Engineer: An arginine on one helix of the glutamine ABC transporter substrate-binding protein GlnH faces acidic side chains from a 91-residue minibinder.

The GlnH target sequence is: MSALLKKLKITLALVACSASFTVMAQDKLLVGVDTAFVPFEFKQGNKYVGFDIDLWEAIAKKMNVSYELRPMDFGGLIPGLQSRNLDVAMAGITITDARKQVVDFSDGYYDADLLMAVKSGDDSITKFSELAGKKVGLKQGTAAASFMKSKYKANYVEFPNIDNAYLDLQAGNLDAVVHDSPNVLYYVKTAGGGKVKSTGETDSILPQKYGFALQKNSSLTPKVDAALKALRADGTYDKIYFKWFNKQPK

The starting binder is: MKNYKIKVPKVKKISENFYVFSVFVYDENGKLYEYDVEIEEKNGKLKIKVEPYSDQSASAKYVGKTEEIGKELTEELKKKALKEYKKLLAQ

Predicted structure:
Amino acid sequence: MSALLKKLKITLALVACSASFTVMAQDKLLVGVDTAFVPFEFKQGNKYVGFDIDLWEAIAKKMNVSYELRPMDFGGLIPGLQSRNLDVAMAGITITDARKQVVDFSDGYYDADLLMAVKSGDDSITKFSELAGKKVGLKQGTAAASFMKSKYKANYVEFPNIDNAYLDLQAGNLDAVVHDSPNVLYYVKTAGGGKVKSTGETDSILPQKYGFALQKNSSLTPKVDAALKALRADGTYDKIYFKWFNKQPK
Amino acid sequence: MKNYKIKVPKVKKISENFYVFSVFVYDENGKLYEYDVEIEEKNGKLKIKVEPYSDQSASAKYVGKTEEIGKELTEELKKKALKEYKKLLAQ
Repeated sequence: MSALLKKLKITLALVACSASFTVMAQDKLLVGVDTAFVPFEFKQGNKYVGFDIDLWEAIAKKMNVSYELRPMDFGGLIPGLQSRNLDVAMAGITITDARKQVVDFSDGYYDADLLMAVKSGDDSITKFSELAGKKVGLKQGTAAASFMKSKYKANYVEFPNIDNAYLDLQAGNLDAVVHDSPNVLYYVKTAGGGKVKSTGETDSILPQKYGFALQKNSSLTPKVDAALKALRADGTYDKIYFKWFNKQPK
Repeated sequence: MKNYKIKVPKVKKISENFYVFSVFVYDENGKLYEYDVEIEEKNGKLKIKVEPYSDQSASAKYVGKTEEIGKELTEELKKKALKEYKKLLAQ
């Protein structure tokens, strides 16, 4: 047997070991997560908790994979997937066509509805169509602000911080505040103190769904989708949703 | 030379005279900021507006900067979007 054939066998063994090592080295997923978006992800003591955290834990269990959370600024999540420094990202990330050009998304796991808050006892506004001529608070620089201004005629007042819009609502300087349904529900439950209520009607910015972001063309994408489907079917998704939002999902 | 890399991954036609261009800005550290550049044609004139894109519709984890981005970057975003708009009109 010539020295060339012995070199070829050693080379093939190294390639086979490299291929096996690549497969065996897939042991922990690196999961990028935003540092603060209540109640989806936020720090409680030394731990990250929230709806996104609980849902991903359930998905990872269904997939029989381990993972490590990588808290980071939101603007680092998509680049982290593009550079392959992250396997998955979660942050209540809106699925958009522009983002789909550079990453994969799971099926939507949360419908990002808009909801109105009004003063308790004000029954003059129950539907979005009734906002004409009303003073409506929005958070500036948001997709919701653009959507509301394009779809509904009202006297909009935009705030850098939505908390100031809620304060103005309580003070009678606004007729309504429009914001993401989880924020409105959480404010009404906690800081609203019985002074404000939600109106119940929602509107959606289509397509306004949150998804887990993954590397473009990732083999994980269909596995995450299968896990999500299973968790919706067995009631686990509904339990997680109720824990965080005090409501049944739609 | 700019410290930013600018891409326009998507355009959306809203109506015959109104387009929204998604503009991705990567800073020198690789961090992504997203903007919408609106181009609306009325009576032969263009109105061009730069809006920072906000994730989570109203709760807004801004993917663009919430502070003023400065006149130079704003004009560069307008130029990039306008270049794509003119390509669409030439088709």

How do they fit together?

Analyst: All structures and binding effects here are computed predictions, and none is a laboratory measurement. That arginine, target R99, forms salt bridges with binder E34 and D55. The binder's strands lie against target helix residues around P79 and A98, while its loop from D55 to S59 reaches toward target F37, T94 and D180.

Engineer: If the starting binder acquires K31→M and Y53→F, which way does binding move?

Analyst: Sharply downward, the prediction says. Binder K31, on strand 4, forms a salt bridge with target D73 and rests on G75, while binder loop residue Y53 only grazes the target. The variant has no reliable bound structure. Losing the charge pair is a plausible cause, but this variant cannot separate the mutations.

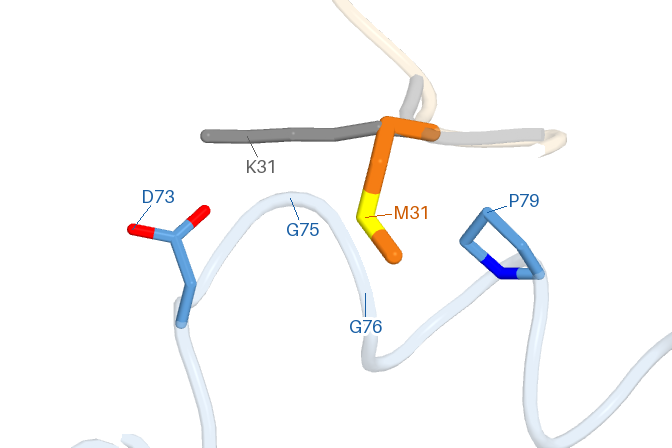
K31→M is overlaid on the earlier pose near target D73 and G75, with the old side chain gray, the new one orange and target residues blue. In every panel, a dashed line is a polar contact in that particular model; a bond that most other predictions lack is treated as absent in the text.

Engineer: Tell me if K10→F with L32→W compromises binding.

Analyst: Yes, predicted binding is badly compromised. Binder K10, on strand 2, lies against target D97 and A98. Binder L32, on strand 4, nestles against target I78 and P79 and makes a backbone hydrogen bond to G75. No dependable complex emerges, perhaps because the aromatic rings are too bulky for that close approach.

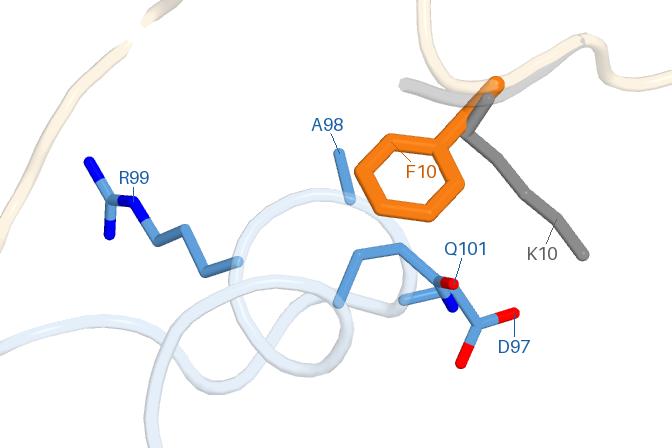
K10→F is overlaid on the earlier pose beside target D97, A98 and Q101.

Engineer: Do Y26→Q and K61→W make this a weaker binder?

Analyst: Yes, a far weaker one in the model. Binder Y26, on strand 3, covers target P79 and hydrogen-bonds to Q82. Binder K61, in helix 1, leans on target F37 and F74. Glutamine gives up a flat packing surface and tryptophan needs more room, so either could explain why the variant's placement becomes uncertain.

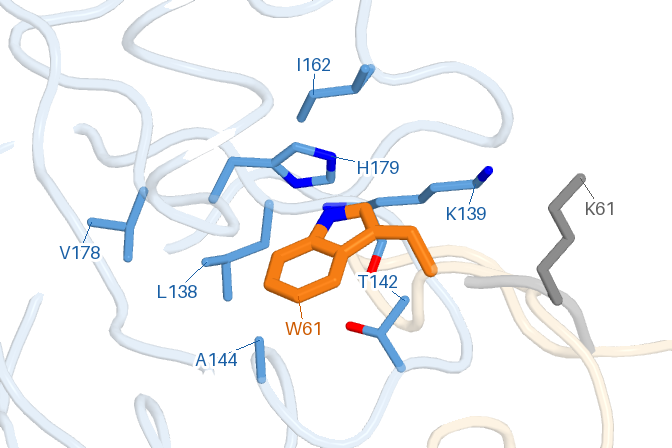
K61→W is overlaid on the earlier pose among target K139, T142 and H179.

Engineer: Describe the change in predicted affinity from A60→L.

Analyst: Predicted affinity falls steeply. Binder A60, in helix 1, only brushes target K139 and T142, yet leucine there leaves no convincing bound arrangement. I infer that the position has little room for a large side chain.

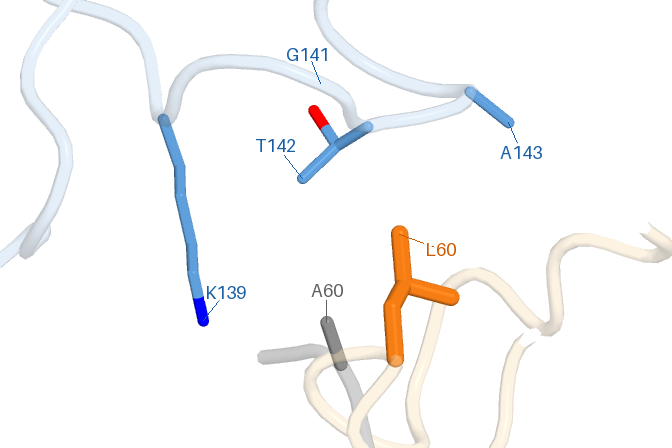
A60→L is shown beside target K139, G141 and T142.

Engineer: Suppose the best design so far takes S22→W and D55→L. Where does binding go?

Analyst: Far downward, by prediction. Binder S22, on strand 3, scarcely reaches target A98. Binder D55 hydrogen-bonds to target T94, including its backbone, and pairs with R99. Leucine's side chain can do neither, which may be why no settled complex appears, though the tryptophan could contribute.

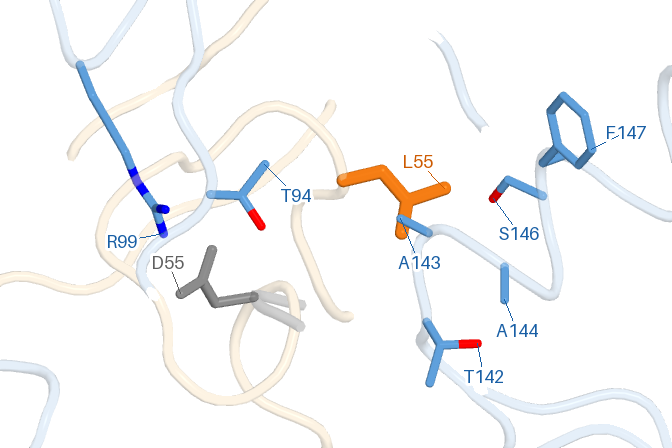
D55→L is overlaid on the earlier pose near target T94 and R99.

Engineer: Tell me whether F24→L with K61→Q harms binding.

Analyst: It does, severely, in the prediction. Binder F24, on strand 3, lays its ring against target A98 and R99, and binder K61 meets target F37 and F74. The replacements may cover those surfaces less well, but the variant's position is too uncertain to show it.

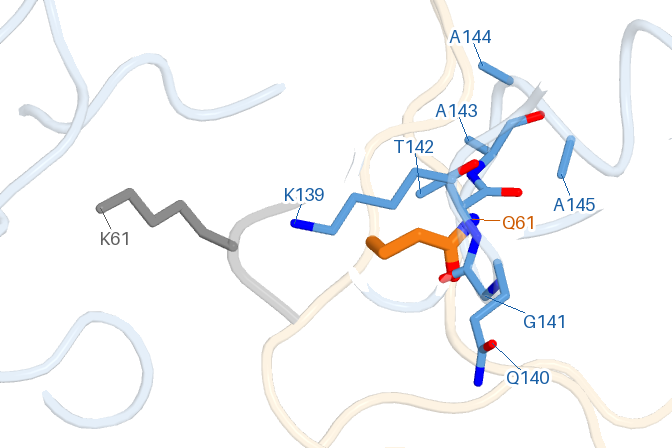
K61→Q is overlaid on the earlier pose near target K139, Q140 and T142.

Engineer: Is the binder weaker with Q56→V?

Analyst: Yes, it is predicted to be much weaker. Binder Q56 extends from the loop to target F37 and Y210 and hydrogen-bonds to the backbone of G92. With valine, no credible binding mode remains. The pocket probably suits a longer side chain with a polar tip.

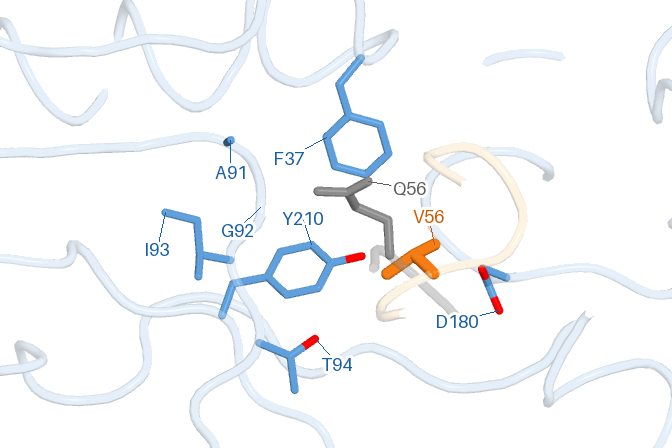
Q56→V is shown among target F37, G92 and Y210.

Engineer: What happens to predicted affinity with A60→G and G64→K?

Analyst: It rises, and this variant becomes the best design so far. Neither new residue in helix 1 holds a lasting target contact, and alanine's faint touch on target K139 and T142 goes. Elsewhere, binder K31 gains packing against target D73, and binder Y62 against target F74. The benefit may be an indirect adjustment of the fit, and neither mutation can take the credit alone.

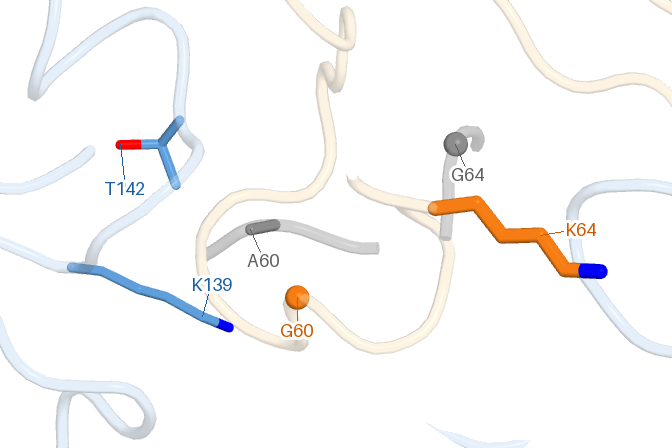
A60→G and G64→K are shown with target K139 and T142.

Engineer: If that design acquires A58→E and S59→Y, which way does binding move?

Analyst: Steeply downward in the model. In the best design so far, these binder loop residues both skim target K139, and binder S59 also skims target A36. Although glutamate could in principle pair with that lysine, the variant finds no clear placement. Larger side chains may crowd the loop.

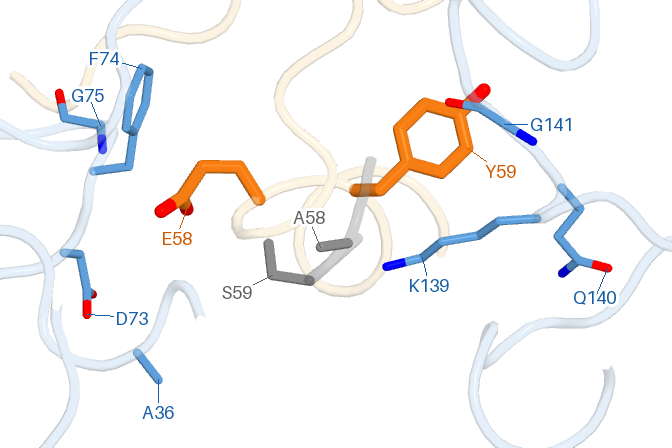
S59→Y and A58→E are overlaid on the earlier pose near target A36, F74 and K139.

Engineer: Tell me if K10→A compromises binding.

Analyst: It doesn't; predicted binding strengthens, and the mutation is carried forward. Alanine lies against target D97 and A98 just as lysine does, while binder K31 loses its packing on target D73. The long side chain appears unnecessary, but the contacts don't explain the gain.

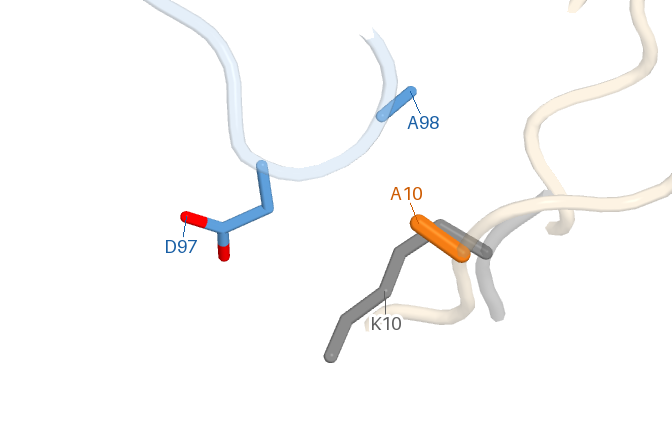
K10→A is shown against target D97 and A98.

Engineer: Does Y62→V make it a weaker binder?

Analyst: Not weaker, just about equivalent by prediction, so tyrosine stays. Binder Y62, in helix 1, touches target F74, whereas valine holds no regular contact. Binder K61 picks up target F74 and binder D55 gains packing on target T94, while binder Q56 loses its packing on target D180. Those shifts may cancel out.

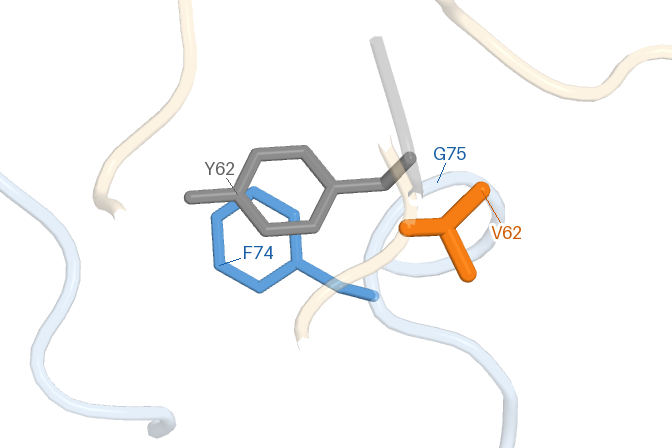
Y62→V is shown beside target F74 and G75.

Engineer: Describe the effect of L32→Q with V63→L on predicted affinity.

Analyst: It falls a long way. Binder V63, in helix 1, has no persistent target partner, but binder L32 sits on the nonpolar patch of target I78 and P79. Polar glutamine probably suits that patch poorly, though with paired mutations and no trustworthy complex the cause stays open.

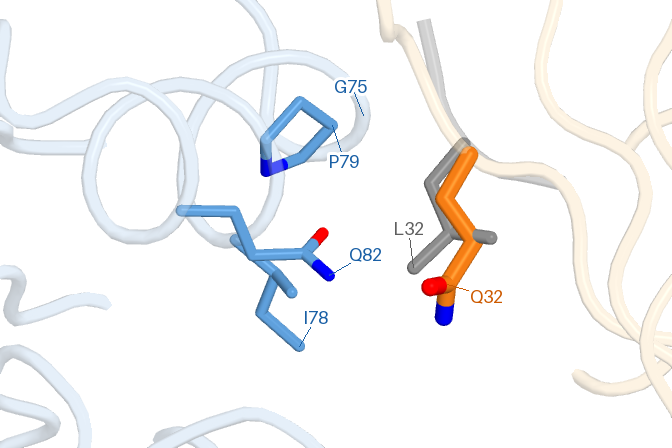
L32→Q is overlaid on the earlier pose near target G75, I78 and P79.

Engineer: Suppose the best design so far takes F24→L and E34→D. Which direction does binding go?

Analyst: Downward, by a large predicted margin. Binder F24 now spans target A98, R99 and V102, and binder E34 reaches from strand 4 to pair with that arginine. Both mutations keep the general chemistry but shorten the side chain, and the bound arrangement becomes doubtful. Reach may matter here.

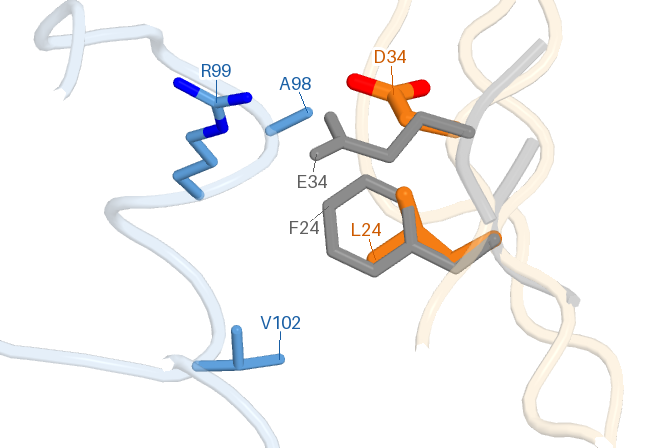
F24→L and E34→D are overlaid on the earlier pose beside target A98, R99 and V102.

Engineer: Tell me whether F24→I with Q56→M undermines binding.

Analyst: Yes, modelled binding suffers greatly. In the best design so far, binder Q56 lies against target D180 and hydrogen-bonds to Q208. Methionine keeps the length but lacks the amide, and isoleucine removes the ring facing target R99. Either loss might account for the lack of a well-defined complex.

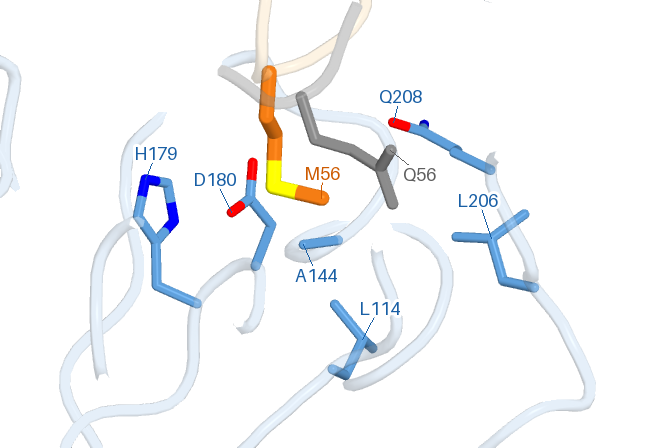
Q56→M is overlaid on the earlier pose near target D180 and Q208.

Engineer: Would S22→E and Q56→P give a weaker binder?

Analyst: Yes, a much weaker one is expected, with no reliable placement. Proline removes the amide that bonds to target Q208 and constrains the loop's backbone. Glutamate adds charge where serine hardly meets target A98. Their separate effects are unknown.

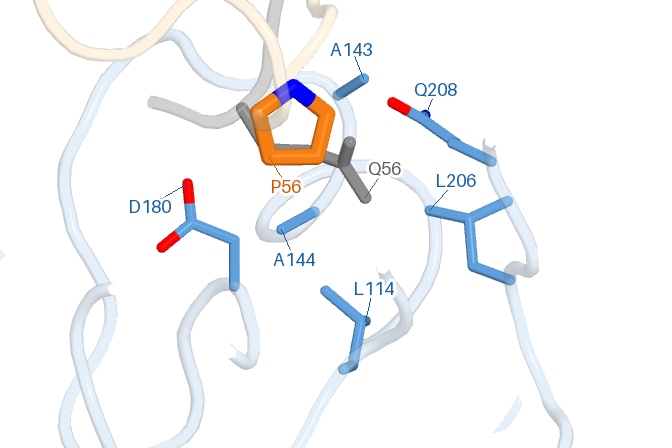
Q56→P is overlaid on the earlier pose near target A144, D180 and Q208.

Engineer: How does predicted affinity change with Y53→F and T66→Q?

Analyst: It rises, and both mutations are kept. Binder Y53 only grazes target T94, T96 and R99, whereas phenylalanine settles against T96. Binder position 66, in helix 1, has no sustained contact before or after. Binder Q56 gains target F37 and binder V63 gains target Q140, while binder Y62 leaves target F74. Dropping the hydroxyl may let the ring sit closer, but no variant isolates that.

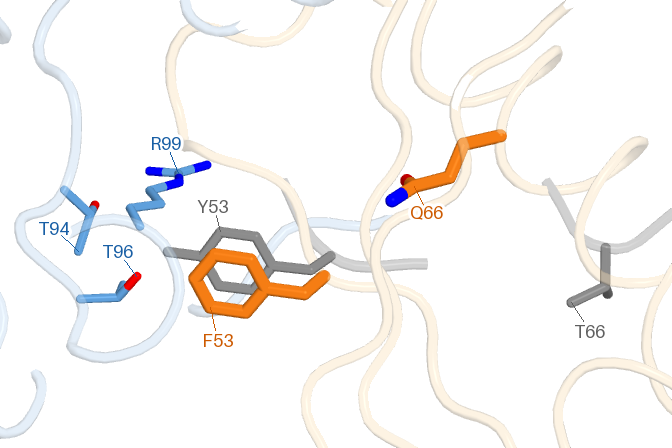
Y53→F and T66→Q are shown with target T94, T96 and R99.

Engineer: If that design acquires L32→K and S57→F, where does binding move?

Analyst: Far downward, according to the prediction. Binder S57 tucks against target F37 and A91, hydrogen-bonding to the latter's backbone. Phenylalanine is much larger and has no hydroxyl, while lysine puts charge where binder L32 meets target I78 and P79. Either mismatch could explain why no convincing complex forms.

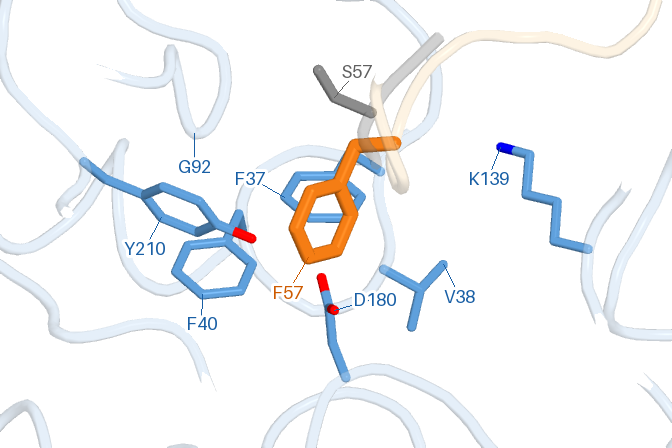
S57→F is overlaid on the earlier pose among target F37, G92 and Y210.

Engineer: Which design is best overall?

Analyst: The one carrying K10→A, Y53→F, A60→G, G64→K and T66→Q. Its predicted binding is far better than the start's, and its interface is modelled with confidence.

Its sequence is: MKNYKIKVPAVKKISENFYVFSVFVYDENGKLYEYDVEIEEKNGKLKIKVEPFSDQSASGKYVKKQEEIGKELTEELKKKALKEYKKLLAQ

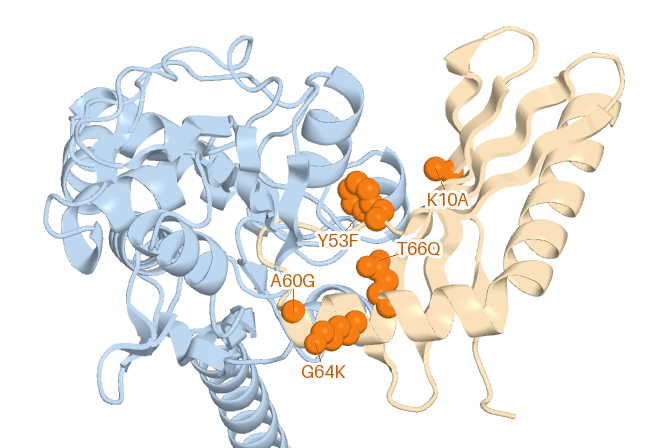
The whole final complex has the target in pale blue and the binder in pale orange, with side chains that differ from the start as orange spheres.

Engineer: What does this target want from a binder?

Analyst: On the strands, the predictions favor aromatic binder F24 over target A98, R99 and V102, binder Y26 against target P79 and Q82, and a medium nonpolar side chain, binder L32, on target I78 and P79. They favor keeping the charge pairs too: binder E34 and D55 with target R99, and binder K31 with target D73. These preferences are inferred from contacts and paired mutations.

In the loop, they favor long, polar binder Q56, which in the final complex lies on target F37 and hydrogen-bonds to D180, followed by small residues at binder positions 57 to 60. Alanine suffices at binder position 10, and position 62 tolerates valine. Binder F53 against target T96 and binder K64, which ends up against target P160, each belong to a favored pair of mutations.

The predictions argue against adding bulk at binder positions 57 to 60, shortening the side chains around target R99, removing the polar groups of binder D55 and Q56, or putting polar or oversized residues at binder position 32.